# Reading a nanobody interface with a DUF5655 protein

The target was the DUF5655 domain-containing protein from an unclassified Cenarchaeum.

Target sequence: MNSFELFRSRCDSKAQVHIDRTRRFCLSLGDSVVESVRAHRIVYGKGMTMRWFVDVCPGEDSTTIKIQQGRRDEPLIVVIPYKDDISAVFPQIKTAYCTLH

Starting nanobody, numbered sequentially along the chain: EVQLVESGGGVVQPGGSLRLSCAASGSTSSIDVMEWYRQAAGIERELIATITYDGFTSYVDSVKGRFTISRDNSENTMYLQMNSLRAEDTGLYYCAAKVFDSLGEKEYWGQGTLVTVSS

Here is the predicted structure of the unmutated complex.
């Protein structure tokens, strides 16, 4: 079982919807997207040096999404309850990916 | 803060092998990505290999199949196994660590270890 599948197996079904959809979206942004799976969160970065653009942390009732706004800036933090569609945050993720150089 | 110390450099004949180590200390549980760079004389420092926390590896073409990056998170140490060494592999080898936290991205560097490939 790969690292993502192991992480996913520890999530309940509502969290799985959020992380599955977010993963599919992030990987679709380009071939240079790199996934780094931690114990409680997943980080997506751009390129071999993994310039991160989004951090995905599923919790008990919601998924916390952190989006990079600049290397020296505080990230944008968005909390998406499981009743809500995680895709609402995707335009902001795409903007971070596209402006990260 | 994270501190990195490289070791394992030395003089080796073409075709030989070396294993580099990068020992991390300090806030090591926060390290997300570790990297190896090399710098040959007259050339800018170049990234050659990376490894994520969960073990996903990436290599530049010039070292693929010859070099293997690995990490032991319980020992806070990263390794670069270098096989089939060539003269063009001569250079100063640096490790680097990236931390992604609520204040952004931080990068820490070691001082480097010298690898000389000569007959």
């Amino acid at each position: 079982m790969n690292s993502f599948e192991l992480f996913r197996s520890r999530c309940d079904s509502k969290a799985q919807v959020h992380i599955d959809r977010t993963r599919r979206f992030c990987l679709s942004l380009g071939d240079s997207v790199v996934e780094s799976v931690r114990a409680h969160r997943i980080v997506y970065g751009k390129g071999m040096t993994m310039r991160w653009f989004v951090d995905v942390c599923p919790g008990e009732d919601s998924t916390t999404i952190k989006i990079q706004q600049g290397r020296r800036d505080e990230p944008l933090i968005v909390v998406i309850p499981y009743k809500d569609d995680i895709s609402a945050v995707f335009p902001q993720i795409k903007t971070a990916y596209c402006t990260l150089h | 803060e994270v501190q990195l110390v490289e070791s394992g450099g030395g003089v080796v004949q073409p075709g030989g092998s070396l294993r580099l180590s990068c020992a991390a200390s300090g806030s090591t549980s926060s390290i997300d990505v570790m990297e190896w760079y090399r710098q040959a004389a007259g050339i800018e420092r170049e990234l050659i290999a990376t490894i994520t926390y969960d073990g996903f590896t990436s290599y530049v073409d010039s070292v693929k199949g010859r070099f293997t990056i690995s990490r032991d998170n319980s020992e806070n140490t990263m390794y670069l196994q270098m096989n089939s060494l060539r003269a063009e592999d001569t250079g100063l080898y640096y490790c680097a660590a990236k931390v992604f936290d609520s204040l952004g991205e931080k990068e820490y560097w070691g001082q480097g270890t010298l690898v000389t490939v000569s007959s």

All structures and binding effects here were predicted from computer models of the interface, not measured.

## CDR2 and CDR3

The first variant combined Asp54→Phe and Ser58→Tyr in the binder's CDR2, and was predicted to impair binding severely. Asp54 had nestled against target Ser3, Ser36 and Val37, hydrogen bonding to Ser3 and the Val37 backbone, while Ser58 rested on target Met48. The variant could not be placed reliably on the target. A phenyl ring cannot make aspartate's hydrogen bonds, though either change could have been responsible.

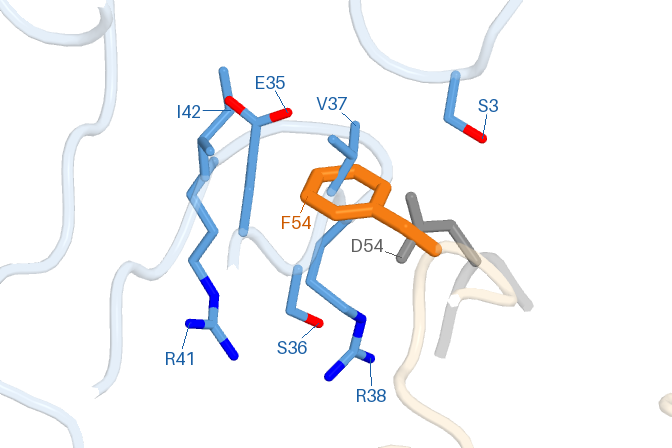
Asp54→Phe laid onto the earlier pose, with the old side chain gray, the new one orange, and target residues including Ser3, Ser36 and Val37 blue. The close-ups each come from a single predicted structure, whose polar contacts are dashed; the text counts only contacts that most of the models share.

Lys98→Ser with Gly104→Ile, both in CDR3, came out far behind the starting design in the prediction. Lys98 had donated a hydrogen bond to the backbone of target Thr49, and Gly104 had grazed target Trp52, Arg71 and Asp73. No dependable pose emerged. Serine may have been too short to reach, or isoleucine too bulky for the loop.

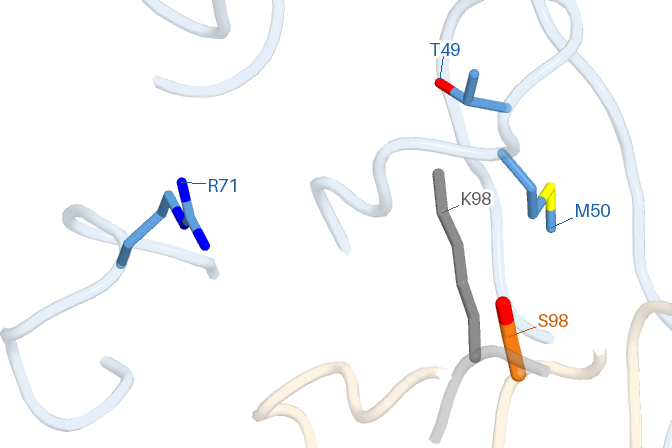
Lys98→Ser beside target Thr49, Met50 and Arg71.

Ser58→Met, alone in CDR2, was predicted to improve binding greatly. Serine had touched only target Met48, whereas methionine lay against both Met48 and Val34. Its long, flexible, nonpolar side chain probably covered this hydrophobic patch more fully. This variant became the incumbent, the best design so far and the basis for subsequent changes.

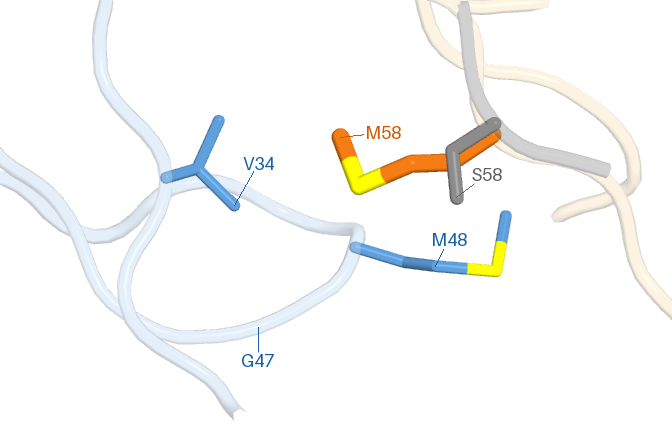
Ser58→Met beside target Val34, Gly47 and Met48.

Pairing Tyr53→Phe in CDR2 with Gly104→Ser in CDR3 was expected to reduce affinity sharply. Phenylalanine still leaned on target Arg38, but the backbone hydrogen bond from position 53 to target Ser36 disappeared. Ser104 kept none of glycine's light contacts steadily. Even modest substitutions may shift a loop, although the cost could not be divided between these two.

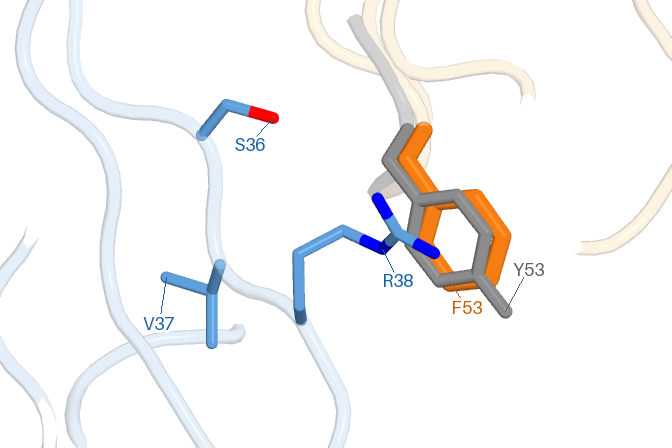
Tyr53→Phe beside target Ser36, Val37 and Arg38.

## CDR3 near target Trp52 and Arg71

Glu105→Asp left predicted affinity about the same, and the incumbent stayed. Glu105 had formed a salt bridge with target Arg51 in the incumbent's model. The shorter aspartate instead hydrogen bonded to target Trp52, and binder Ser102 gained contact with target Pro75. With the negative charge preserved, these gains and losses may have balanced.

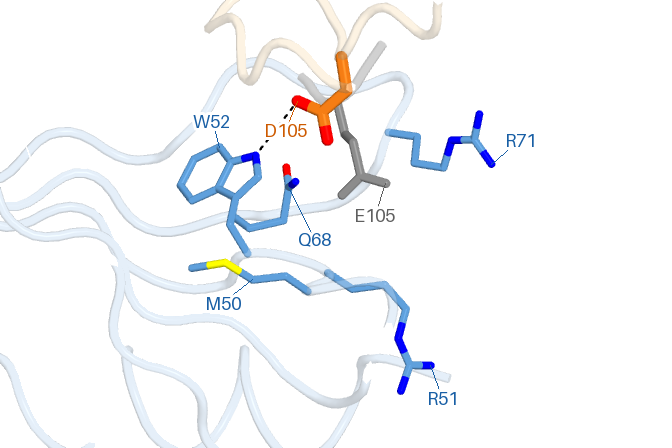
Glu105→Asp beside target Arg51, Trp52 and Arg71.

Asp101→Gly together with Leu103→Pro was expected to help binding, and both changes were carried forward. Position 101 stayed at the fringe of the interface, but Pro103 settled against target Arg72, which leucine had only brushed. The backbone of binder Gly104 also gained hydrogen bonds to target Trp52 and the Asp73 backbone. Glycine permits unusual backbone angles and proline restricts them, so together they may have favored a better-fitting loop shape.

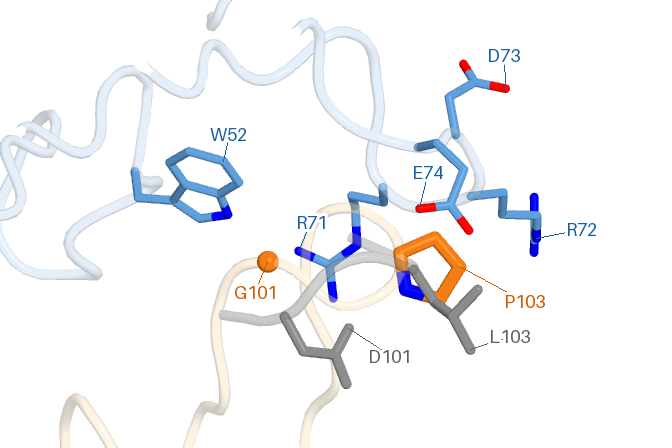
Leu103→Pro and Asp101→Gly with target Trp52, Arg71, Arg72 and Asp73.

## Contacts with target Arg38, Thr49 and Asp73

With Tyr53→Gln, predicted affinity decreased steeply against the new incumbent. Tyr53 had lain against target Arg38 while its backbone bonded to target Ser36; the variant had no trustworthy pose. Aromatic rings pair well with arginine's flat, charged group, which may explain part of the loss. A ring was no guarantee, however, since the earlier variant containing Phe53 had also fallen behind.

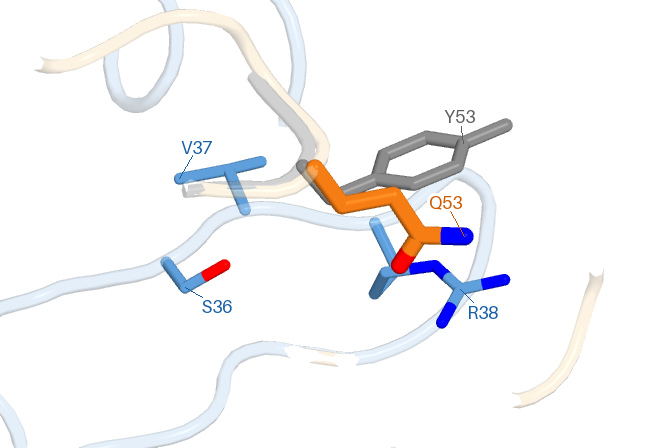
Tyr53→Gln laid onto the earlier pose, beside target Ser36, Val37 and Arg38.

Lys98→Leu in CDR3 was expected to hurt binding badly. Leucine could not replace lysine's hydrogen bond to the target Thr49 backbone and scarcely reached that residue. Binder Pro103 moved from target Arg72 to Glu74, while binder Tyr53 and Gly104 lost their bonds to target Ser36 and Trp52, respectively. Such scattered effects from one change suggested that lysine helped seat the whole binder.

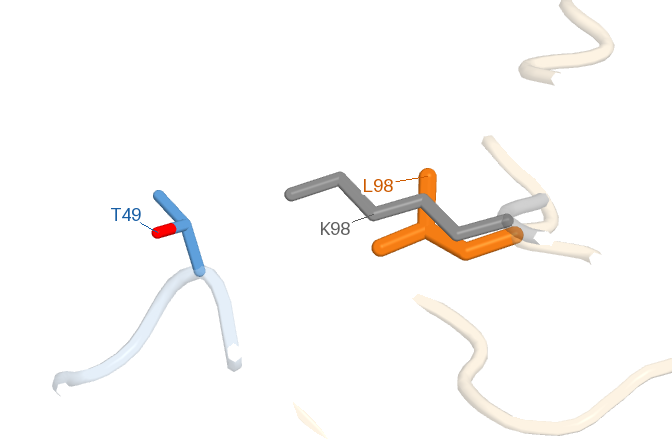
Lys98→Leu beside target Thr49.

The CDR3 pair Gly101→Ser and Gly104→Ser came out behind in the prediction. Ser101 made no lasting contact, and Ser104 merely skimmed target Arg71 and Arg72, giving up the backbone bonds to Trp52 and Asp73. Binder Pro103 also lost its hold on target Arg72, and binder Tyr53 its bond to target Ser36. The loop's fit probably depended on glycine at one or both positions.

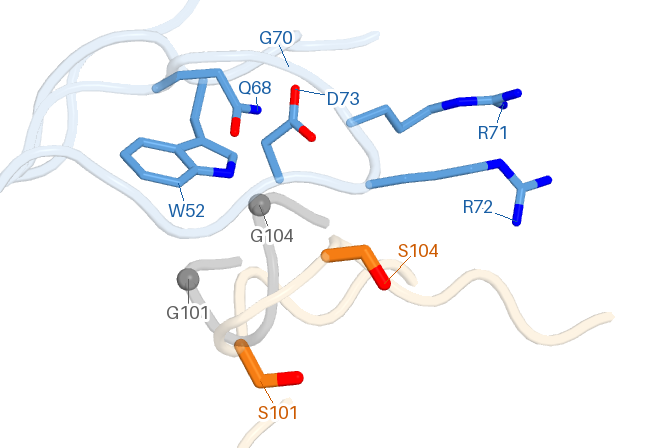
Gly104→Ser and Gly101→Ser with target Trp52, Arg71, Arg72 and Asp73.

## The target's arginines and the Met48 patch

Asp32→Gly in CDR1 plus Tyr59→Asn in CDR2 was predicted to impair binding heavily. Asp32 had formed salt bridges with target Arg38 and Arg41, whereas Tyr59 had made only glancing contact with target Met48. The variant's placement was uncertain. Losing the charge seemed the likelier cause, but neither change was tested alone.

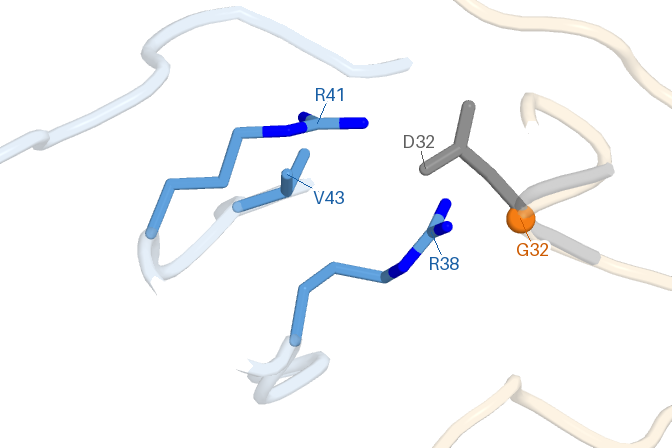
Asp32→Gly laid onto the earlier pose, beside target Arg38, Arg41 and Val43.

Met58→Lys in CDR2 fell far behind the incumbent in the prediction. Methionine had spanned target Val34 and Met48, and the lysine variant found no convincing pose. Lysine is similarly long and flexible but ends in a charge, so methionine's advantage over serine probably came from nonpolar character as well as reach.

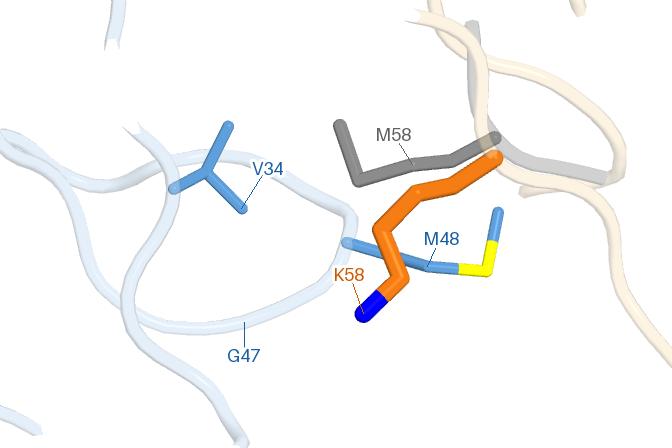
Met58→Lys beside target Val34, Gly47 and Met48.

Asp54→Leu in CDR2 with Glu105→Trp in CDR3 was expected to reduce affinity greatly. Asp54 had supplied its hydrogen bonds to target Ser3 and Val37, and in this incumbent Glu105 formed a salt bridge with target Arg71. The new contacts could not be read reliably. Neither replacement has a carboxylate, so the loss could have arisen at either site.

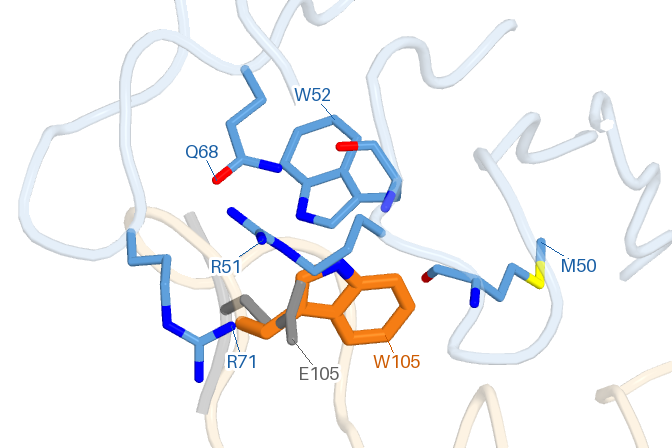
Glu105→Trp laid onto the earlier pose, beside target Arg51, Trp52 and Arg71.

When Glu105→Lys was tried alone, predicted affinity decreased sharply. The change removed the acidic partner of target Arg71, and no credible pose resulted. A positive charge near target Arg51 and Arg71 would probably be repelled. Since aspartate had been tolerated earlier, charge appeared to matter more here than exact length.

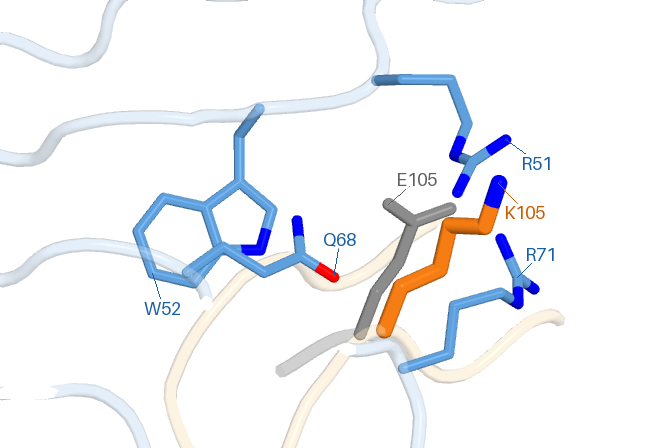
Glu105→Lys laid onto the earlier pose, beside target Arg51, Trp52 and Arg71.

## Around target Ser36 and Thr49

Ile31→Val in CDR1 and Asp54→Glu in CDR2 were together expected to hurt binding severely. Val31 lost isoleucine's faint contact with target Arg38. Glu54 kept the bond to the target Val37 backbone but left Ser3 and bonded to Ser36 instead. The backbones of binder Ser29 and Tyr53 lost their bonds to target Arg38 and Ser36, respectively. Glutamate's extra carbon may have displaced the loops despite the conserved charge, though Val31 could have contributed.

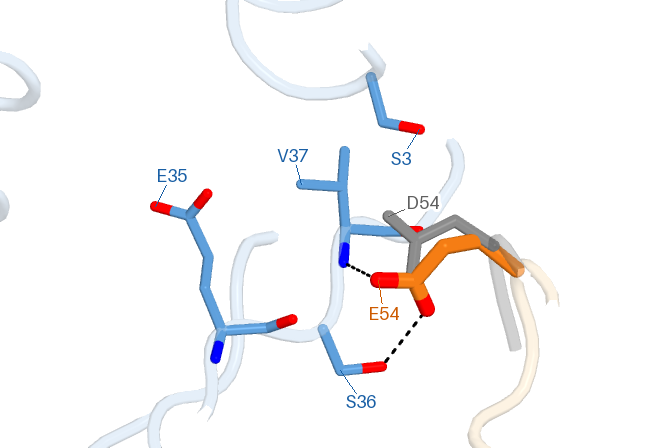
Asp54→Glu beside target Ser3, Ser36 and Val37.

Combining Asp54→Glu with Phe100→Val in CDR3 also came out far behind in the prediction. In the incumbent, Asp54 held its polar site and Phe100 pressed against target Val43, Met50 and Trp52. The variant could not be positioned with confidence. Valine would probably fill less of that hydrophobic surface, but its effect could not be separated from glutamate's.

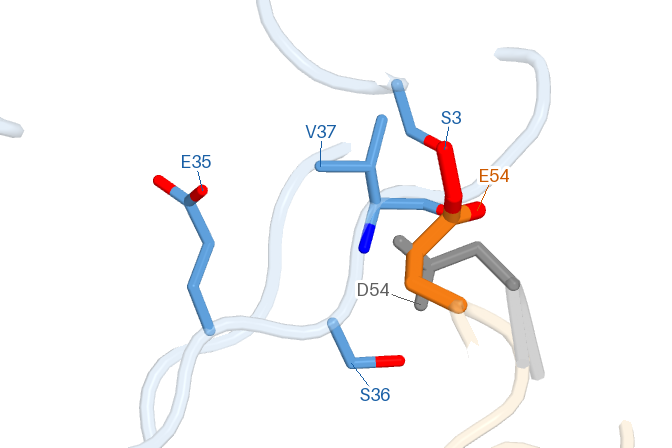
Asp54→Glu with target Ser3, Glu35, Ser36 and Val37.

Tyr53→Asn in CDR2 with Gly101→Asp in CDR3 was predicted to impair binding greatly. It removed the ring that had rested on target Arg38 and the glycine lying lightly against target Trp52 and Pro75, and it gave no reliable pose. The result fitted a preference for tyrosine at 53, although restoring Asp101 may also have disturbed CDR3.

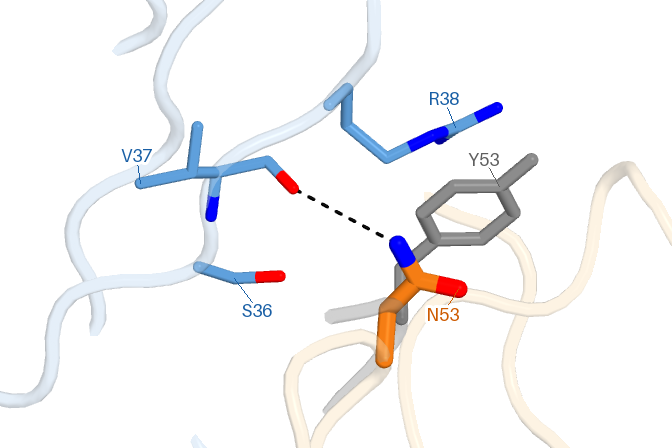
Tyr53→Asn beside target Ser36, Val37 and Arg38.

Glu35→Leu in the binder's CDR1, with Glu107→Asp in CDR3, was expected to enhance affinity, and this variant became the incumbent. Contacts at the changed positions did not explain the gain: residue 35 still only grazed target Met48 and Thr49, and residue 107 kept its salt bridge with target Arg71. Elsewhere, binder Lys98 gained close contact with target Thr49, as did binder Glu105 with target Trp52. The benefit may therefore have been indirect, and neither change could be credited alone.

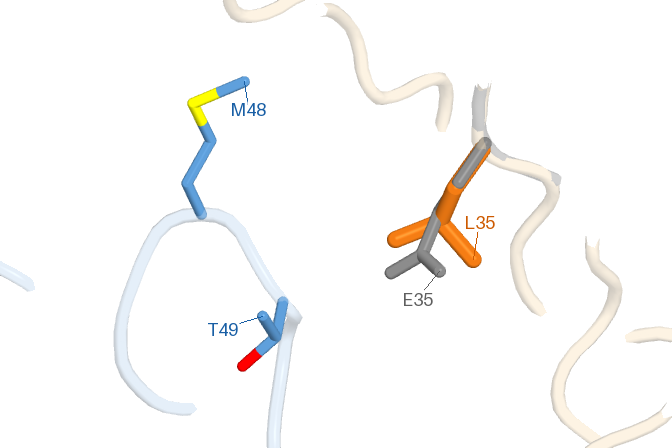
Glu35→Leu beside target Met48 and Thr49.

With Ile31→Val and Asp54→Gly, predicted affinity decreased, and the incumbent stayed. Position 31 lost the backbone hydrogen bond it made to target Arg38 in this incumbent. Gly54 hardly touched target Ser3 and Val37, and binder Tyr53 lost its bond to target Ser36. Glycine perhaps sacrificed aspartate's bonds without crowding the site, which would fit a milder loss than the larger replacements showed, though the backgrounds differed.

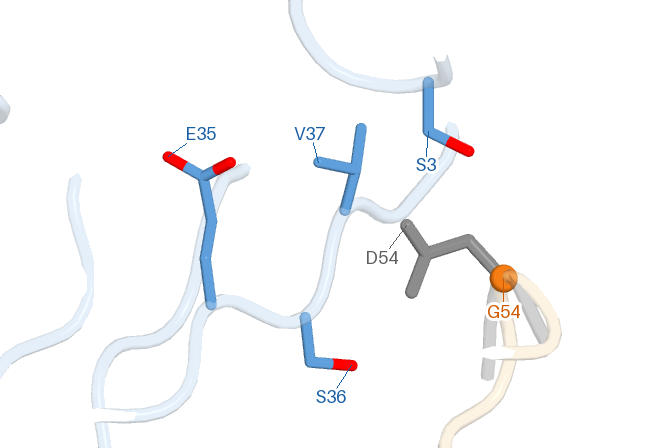
Asp54→Gly beside target Ser3, Ser36 and Val37.

## The whole interface

The best design overall carried Glu35→Leu, Ser58→Met, Asp101→Gly, Leu103→Pro and Glu107→Asp. It came out far ahead of the start in the prediction, with a confidently modelled interface.

Final sequence: EVQLVESGGGVVQPGGSLRLSCAASGSTSSIDVMLWYRQAAGIERELIATITYDGFTMYVDSVKGRFTISRDNSENTMYLQMNSLRAEDTGLYYCAAKVFGSPGEKDYWGQGTLVTVSS

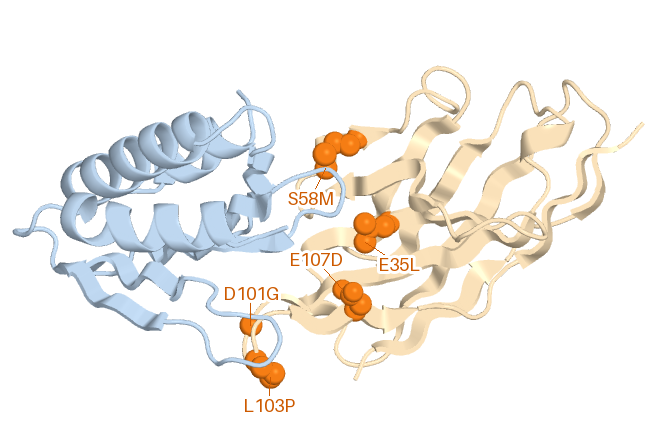
The final complex, with the target pale blue, the binder pale orange and side chains that differ from the start as orange spheres.

The predictions favored a binder with nonpolar side chains on the target's hydrophobic patches. Met58 against target Val34 and Met48 gave the only gain traced to a single change, while Phe100 covered target Val43, Met50 and Trp52. Opposite the target's arginines they favored acids: Asp32 facing Arg38 and Arg41, and carboxylates at binder positions 105 and 107 near Arg71.

They also favored keeping binder Tyr53 against target Arg38, Lys98 within bonding reach of the target Thr49 backbone, and the short, polar Asp54 beside target Ser3 and Val37. In CDR3, Gly101, Pro103 and Gly104 together appeared to let the backbone bond to target Trp52 and Asp73. Binder Leu35 and Asp107 were supported only as a pair.

The clearest things to avoid were lysine at binder position 58 or 105, leucine at 98 and glutamine at 53. Every variant that replaced Asp54 or Gly104 also fell behind in the prediction, though always alongside another change. Size and backbone freedom therefore seemed worth preserving at those two positions, even where a substitution looked conservative.